# Design review: a two-helix minibinder against a DUF721 domain-containing protein

The target is a DUF721 domain-containing protein from Acidobacteriota. The surface the binder covers is mixed in character. Strand and loop residues R28 and R30 supply positive charge, while E53, D65 and E88 supply negative charge. Among them lie nonpolar and aromatic side chains: Y32, P64, I85, P86, Y87 and M146, with F149 near the chain's end. S62 adds a small polar spot, and L50 and G51 form a loop patch.

Target sequence: MKLADKIKEQLASEWFTEIYKNKIRSLRTRSYKMPIPEKENKTEIQHTLLGIELKVGKLRLSCPDLSTARYLQIFARLGINEVAIPYEITKISHCADELESSWQKTLLSLENEIKNINPKLKSKIKAELIRIIRDEVKQIGAGPKMPEFPQQTKQRKSS

The binder is an 83-residue minibinder: two helices joined by a loop. Helix 1 makes most of the contacts, including W22 and F26 on the nonpolar patch and D29, E32 and D33 near the arginines. Helix 2 adds R62, which pairs with D65, and R69, which sits against L50 and G51.

Starting design: GKEEIIKILKQRIKQLIKQIIWLLGFFKDLIEDFIDYLKGKPKNPDKKLKDYIKDFINDYKRLIKTIIRLIITIILLKYVKNN

Predicted structure:
């Protein structure tokens, strides 16, 4: 059994994509595609006069609020460019917290499994874990796109 | 330079317009789910009336802030073009 597979099994229901599948995609969500590369990215959330920005490498993405920026940051850091976002604003921050906790537990499990092993192997297994997560999120999918808005005109309302 | 600033502001305006459309989509979703809740068929059985009200308020706040940012960005673009 590969070490990455062992770590995934140790996380069980707390595995990143189990949370994404069972606790996020089960909500009403809409897909969102970020114009970012599918690789591990350096990310930063910046508070500017004109709003909140999520920086992904050299790219800057305007975000409507901090909870959305935190949520998207988790995926952007892993190079996952198309994701489901729950519309329920009270859920976005909670979902971000759960996913970040899952990733930190994954890193802790990796550290425990390879204690006293060279750093090159740790980096290789981390990259494999990221690839597994990215592929699984892509397989689960981002779900439905934004809804088409109904047209609202004086004529329609006056009938 | 001036030309680069104009390009950045135009791109920001496009992003903000897309955000407004996106937030209106979420507002529509929230309304539909709230109607289902009032009919006794909530999509999320753990969600209480207080949670729906909080979501409505937060959606309204996000939408208004984004519209204000769009207006400010448009004003700034006009200023830079004229000076």
């Amino acid at each position: 059994m590969k070490l990455a597979d062992k770590i995934k099994e140790q996380l069980a229901s707390e595995w990143f994509t189990e949370i994404y599948k069972n606790k996020i995609r089960s909500l009403r969500t809409r897909s969102y595609k970020m114009p970012i590369p599918e690789k591990e990215n350096k990310t930063e959330i910046q508070h500017t006069l004109l709003g909140i920005e999520l920086k992904v490498g050299k790219l800057r993405l305007s975000c409507p609020d901090l909870s959305t920026a935190r949520y998207l940051q988790i995926f952007a850091r892993l190079g996952i460019n198309e994701v489901a976002i729950p519309y329920e604003i009270t859920k976005i921050s909670h979902c971000a917290d759960e996913l970040e906790s899952s990733w930190q537990k994954t890193l802790l499990s990796l550290e425990n499994e390879i204690k006293n092993i060279n750093p090159k192997l740790k980096s290789k297994i981390k990259a494999e874990l990221i690839r597994i997560i990215r592929d699984e999120v892509k397989q689960i999918g981002a779900g439905p796109k934004m809804p088409e808005f109904p047209q609202q005109t004086k004529q329609r309302k006056s009938s | 330079g001036k030309e680069e600033i104009i390009k950045i502001l135009k791109q920001r305006i496009k992003q903000l317009i897309k955000q407004i459309i996106w937030l209106l989509g979420f507002f529509k979703d929230l309304i539909e789910d709230f109607i289902d809740y009032l009919k006794g068929k909530p999509k999320n059985p753990d969600k209480k009336l207080k949670d729906y009200i909080k979501d409505f308020i937060n959606d309204y706040k996000r939408l208004i802030k984004t519209i204000i940012r769009l207006i400010i960005t448009i004003i700034l673009l006009k200023y830079v073009k004229n000076n």

Every structure and every outcome below was computed from modelled complexes of the two proteins; nothing was measured. Each variant was compared with the running best, which at first was the starting design.

## 1. I21→V

Position 21 is on helix 1, where the binder's isoleucine rested against the target's F149. The replacement, valine, is also branched and nonpolar, but one carbon smaller.

With I21→V, the binder was predicted to bind the target about as tightly as before. The running best stayed as it was. V21 kept the contact with F149, so the lost carbon probably mattered little at this spot.

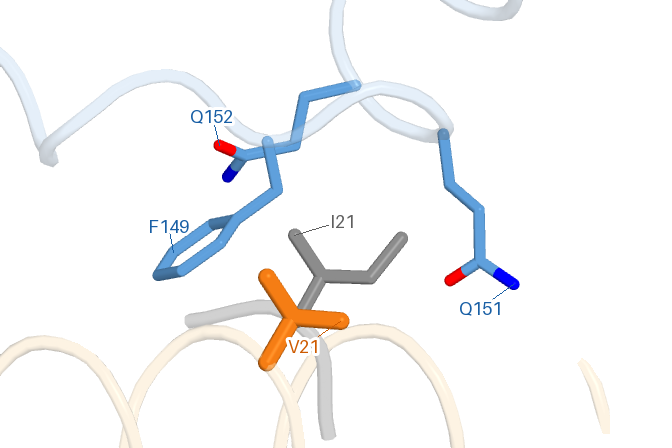
Close-up of I21→V with the target's F149, Q151 and Q152; the old side chain is gray, the new one orange and the target's residues blue. Here and below, any dashes link polar atoms that lie close in one sampled model; some don't hold up in repeat predictions, and the text doesn't count them.

## 2. Q19→Y

Q19, also on helix 1, lay against the target's S62 and hydrogen-bonded to both its side chain and its backbone. Tyrosine is much bulkier and aromatic, though its hydroxyl can still form hydrogen bonds.

When Q19→Y was introduced into the running best, predicted binding to the target declined sharply, and the variant was set aside. The model did not place Y19 with confidence, so its new contacts cannot be read. The likeliest reason is size: the ring may be too large for the space beside S62.

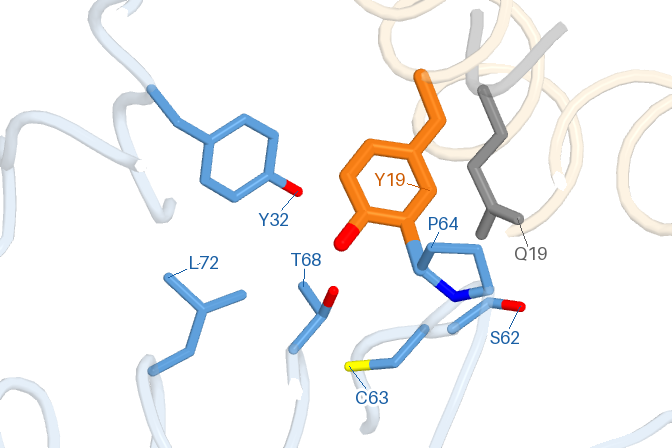
Close-up of Q19→Y with the target's Y32, S62, C63, P64, T68 and L72.

## 3. Q19→V

The same glutamine was replaced again, this time with valine. Valine is compact and nonpolar, and its side chain cannot form the hydrogen bonds that Q19 made to S62.

Computed Q19→V vs. the running best; the predicted outcome was positive for binding, and V19 was carried forward. V19 touched S62 and also P64 on the target. A small nonpolar side chain probably suits the neighborhood of P64 well enough to outweigh the lost hydrogen bonds.

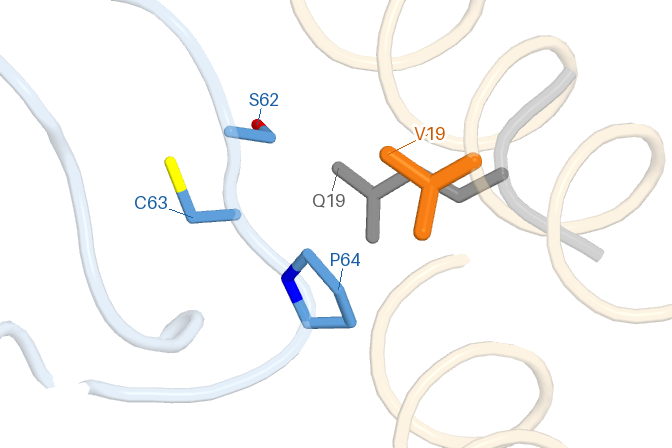
Close-up of Q19→V with the target's S62, C63 and P64.

## 4. F26→E

F26 sits further along helix 1. Its ring lay against the target's R30, I85, Y87 and M146. Glutamate removes the ring and brings a negative charge, which could in principle attract R30.

The F26→E variant showed much reduced predicted binding to the target, so F26 was kept. No reliable placement emerged for E26, which leaves its contacts unknown. A plausible reason is that a charged side chain is poorly suited to a site lined by I85, Y87 and M146.

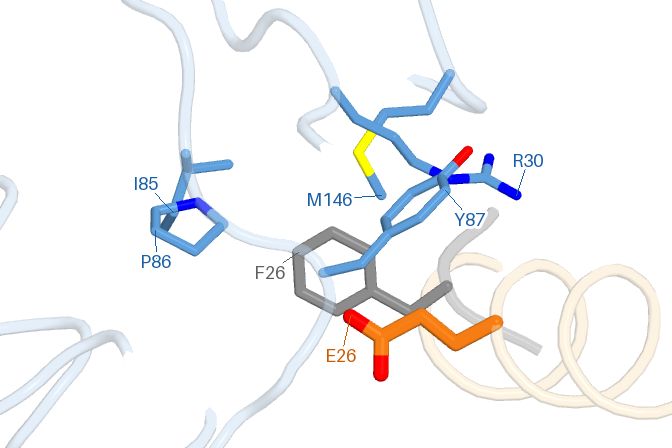
Close-up of F26→E with the target's R30, I85, P86, Y87 and M146.

## 5. D33→S

D33, toward the end of helix 1, formed a salt bridge with the target's R28 and a hydrogen bond to Y87, and lay against both. Serine is shorter and uncharged; it can hydrogen-bond but cannot form a salt bridge.

If the binder takes on D33→S, its engagement with the target will likely be badly impaired, according to the prediction. The running best was unchanged. S33 made only marginal contact with R28, and nearby the binder's D29 lost its contacts with R28 while L30 lost Y87. Losing the negative charge opposite R28 is the probable cause.

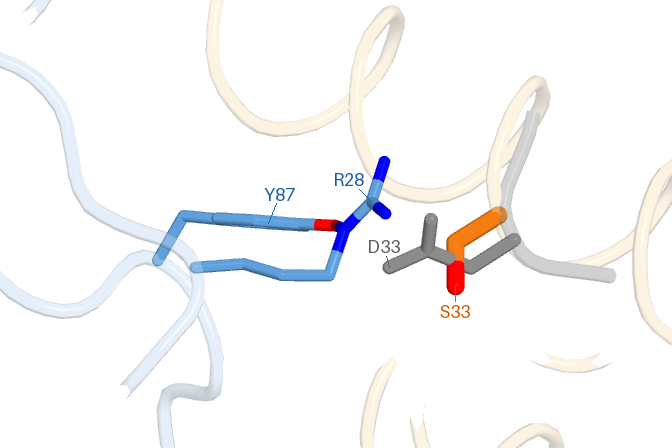
Close-up of D33→S with the target's R28 and Y87.

## 6. D55→P

D55 is on helix 2, close to the target's E88. Both are negatively charged, so the pairing looked unfavorable. Proline removes the binder's charge, but it also lacks the backbone N–H that helices normally use.

With D55→P, the binder was predicted to bind the target less tightly, and D55 stayed. P55 did rest against E88, but contacts were lost elsewhere: F26 with M146, D33 with Y87, and R62 with D65. Proline may have disturbed helix 2 enough to cancel any gain from removing the like charge.

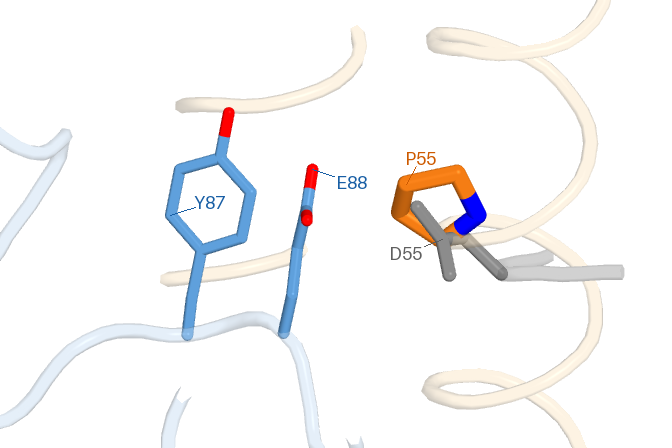
Close-up of D55→P with the target's Y87 and E88.

## 7. I21→L

Position 21 came up again, with I21 still against the target's F149. Leucine has the same number of atoms as isoleucine but branches at a different point.

When I21→L was introduced into the running best, predicted binding to the target held steady, and I21 was retained. L21 still touched F149. Around it, the binder's K18 gained contact with Y32 and a hydrogen bond to the backbone of the target's K33, while R12 no longer lay against E53. The preserved nonpolar contact probably explains the flat result.

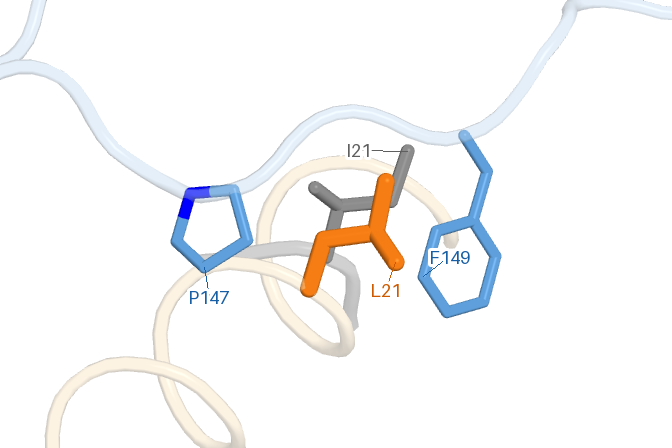
Close-up of I21→L with the target's P147 and F149.

## 8. F26→L

This replacement tested F26 with a milder change. The phenylalanine still lay against the target's R30, I85, Y87 and M146. Leucine remains nonpolar but is smaller and has no ring.

Computed F26→L vs. the running best; the predicted outcome was strongly negative for binding, and F26 stayed. L26 kept R30, Y87 and M146 but lost I85. That is a modest change in contacts for so large a predicted drop. The missing aromatic bulk is the likeliest reason, though the contacts alone do not settle it.

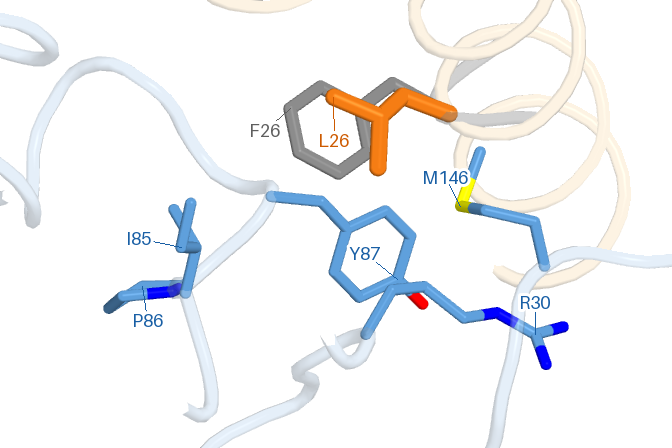
Close-up of F26→L with the target's R30, I85, P86, Y87 and M146.

## 9. I8→W and D29→E

Two replacements came together, both on helix 1. I8, near the start of the helix, had no steady contact with the target; tryptophan is far larger and aromatic. D29 lay against R28 and Y87 and formed salt bridges with R28 and R30; glutamate keeps the charge on a longer side chain.

The variant with I8→W and D29→E showed improved predicted binding to the target, and both changes were carried forward. W8 reached L50. E29 kept Y87 and the salt bridge with R30 but lost R28. D55 also gained hydrogen bonds to T90. The new nonpolar contact at L50 may have helped, but the pair was not separated, so neither change can be given the credit.

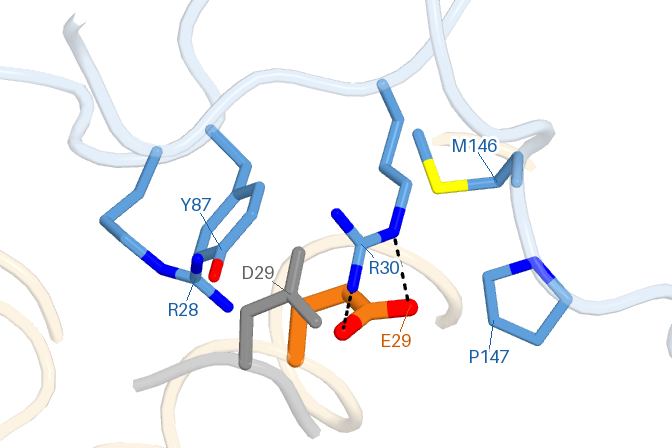
Close-up of D29→E with the target's R28, R30, Y87, M146 and P147.

## 10. E29→S

In the new running best, E29 lay against the target's R30 and Y87 and formed a salt bridge with R30. Serine is short and neutral, so this replacement gave up that salt bridge.

If the binder takes on E29→S, its engagement with the target will likely be greatly enhanced, the prediction indicated. S29 was carried forward. It hydrogen-bonded to R30 and stayed against Y87, while the binder's E32 took up a salt bridge with R30. That handover of charge may explain part of the gain, but the contacts do not fully account for its size.

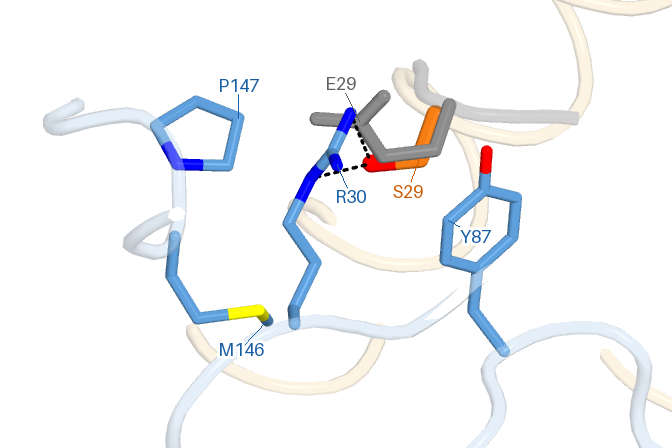
Close-up of E29→S with the target's R30, Y87, M146 and P147.

## 11. Q15→F

Q15, on helix 1, used its side chain to hydrogen-bond to the backbone of the target's S62. Phenylalanine is larger, aromatic and unable to form that bond.

With Q15→F, the binder was predicted to bind the target far less tightly, and Q15 was kept. F15 had no dependable position in the model. Loss of the polar side chain beside S62 is one likely reason, although the added bulk could also have contributed.

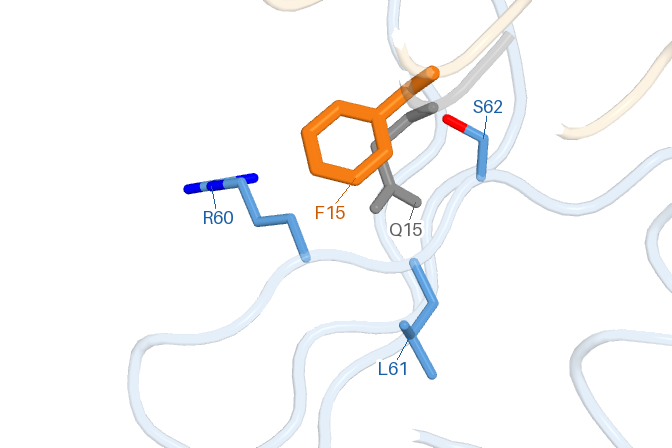
Close-up of Q15→F with the target's R60, L61 and S62.

## 12. N44→T

N44 lies in the loop between the helices, where it hydrogen-bonded to the target's E88. Threonine is also polar and neutral, with a hydroxyl in place of the amide.

When N44→T was introduced into the running best, predicted binding to the target stayed about the same, and N44 was retained. T44 made a hydrogen bond to E88 as well, which probably accounts for the steady result.

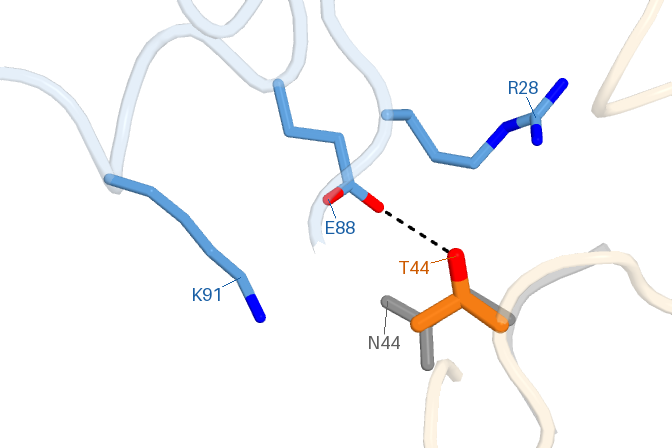
Close-up of N44→T with the target's R28, E88 and K91.

## 13. S29→E and L30→N

This pair returned glutamate to position 29, where S29 hydrogen-bonded to the target's R30 and touched Y87. Alongside it, L30, which lay against Y87, became asparagine, a polar side chain.

Computed S29→E with L30→N vs. the running best; the predicted outcome was negative for binding, and S29 and L30 stayed. E29 regained its salt bridge with R30 and touched Y87 and P147. N30 kept Y87 and hydrogen-bonded to its backbone, but E32 lost its salt bridge with R30. The result agrees with the earlier preference for serine over glutamate at 29; the share due to N30 is unknown.

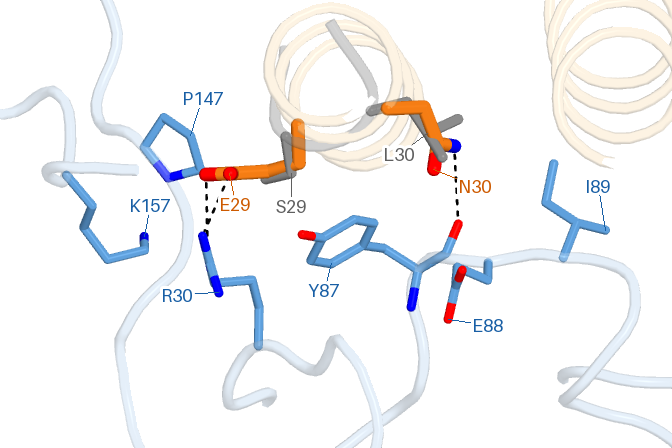
Close-up of S29→E and L30→N with the target's R30, Y87, E88, I89, P147 and K157.

## 14. L24→M

L24, on helix 1, rested against the target's F149. Methionine is likewise nonpolar, but unbranched and more flexible.

The L24→M variant showed essentially unchanged predicted binding to the target, and L24 was kept. M24 still touched F149, and the binder's L76 gained contact with L50. One nonpolar side chain probably served as well as the other here.

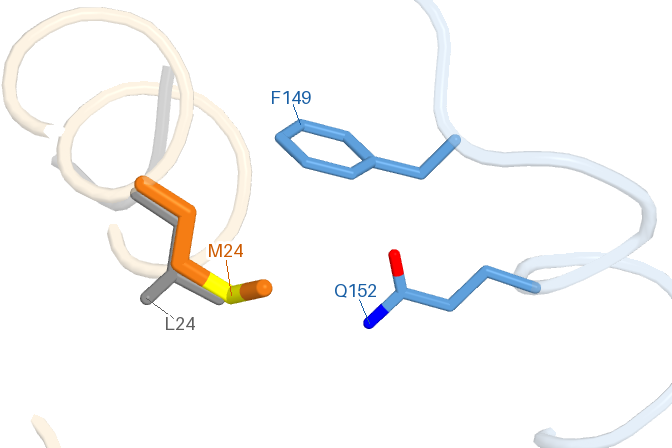
Close-up of L24→M with the target's F149 and Q152.

## 15. D33→S and T73→D

The last variant repeated D33→S, now in the improved background, and added a change on helix 2. D33 still had its salt bridge with the target's R28 and its hydrogen bond to Y87. T73 was only marginally in contact with L50; aspartate there adds a negative charge.

If the binder takes on both replacements, its engagement with the target will likely be severely impaired, by the same kind of prediction. The running best stood. Neither new side chain was placed with confidence. Loss of the charge facing R28 is again a likely contributor, but the part played by D73 cannot be separated.

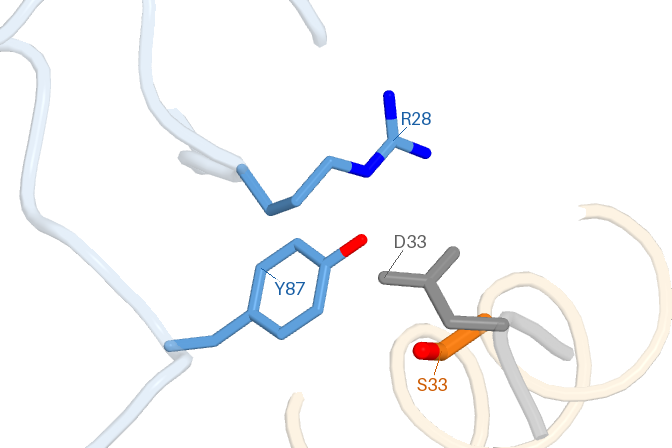
Close-up of D33→S, with the variant laid onto the earlier design's pose, and the target's R28 and Y87.

## The overall best design

The best design was the one reached with E29→S. It differs from the start at three positions, W8, V19 and S29, and its predicted binding is far better.

Final design: GKEEIIKWLKQRIKQLIKVIIWLLGFFKSLIEDFIDYLKGKPKNPDKKLKDYIKDFINDYKRLIKTIIRLIITIILLKYVKNN

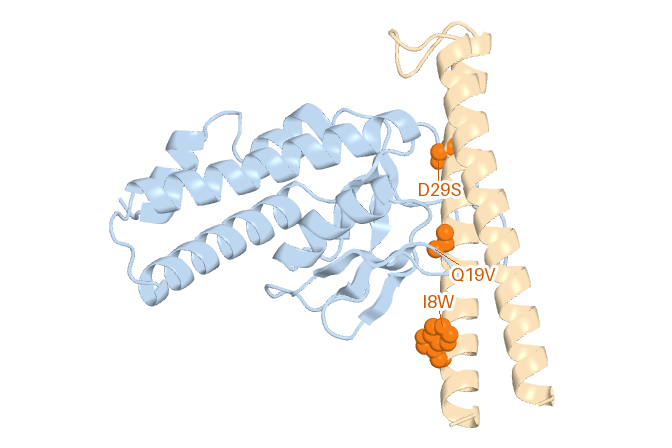
The whole final complex, with the target in pale blue, the binder in pale orange and the side chains that differ from the start as orange spheres.

## What this target wants from a binder

The predictions favor a helix 1 that matches each part of the surface in turn. Beside S62 and P64, position 19 favors a compact nonpolar side chain: valine surpassed glutamine, while tyrosine did much worse. Position 15 favors keeping glutamine, with its hydrogen bond to the S62 backbone, over phenylalanine.

Position 26 is the most demanding nonpolar site tested. Phenylalanine is favored against I85, P86, Y87 and M146; both leucine and glutamate brought large predicted losses. Positions 21 and 24, facing F149, are more tolerant and accepted the other nonpolar side chains tried.

Near the arginines, charge seems to matter by position. D33, opposite R28, should stay acidic: serine did badly there both alone and in a pair. At 29, serine is favored over glutamate, with E32 left to pair with R30. Serine was never compared directly with the original aspartate.

Elsewhere the advice is looser. Tryptophan at 8 offers a contact with L50, but its value was never separated from the change at 29. In the loop, asparagine or threonine at 44 can serve E88. On helix 2, proline at 55 is best avoided. R62 with D65 and K47 with E88 are sensible charge pairs to keep, though neither binder residue was varied.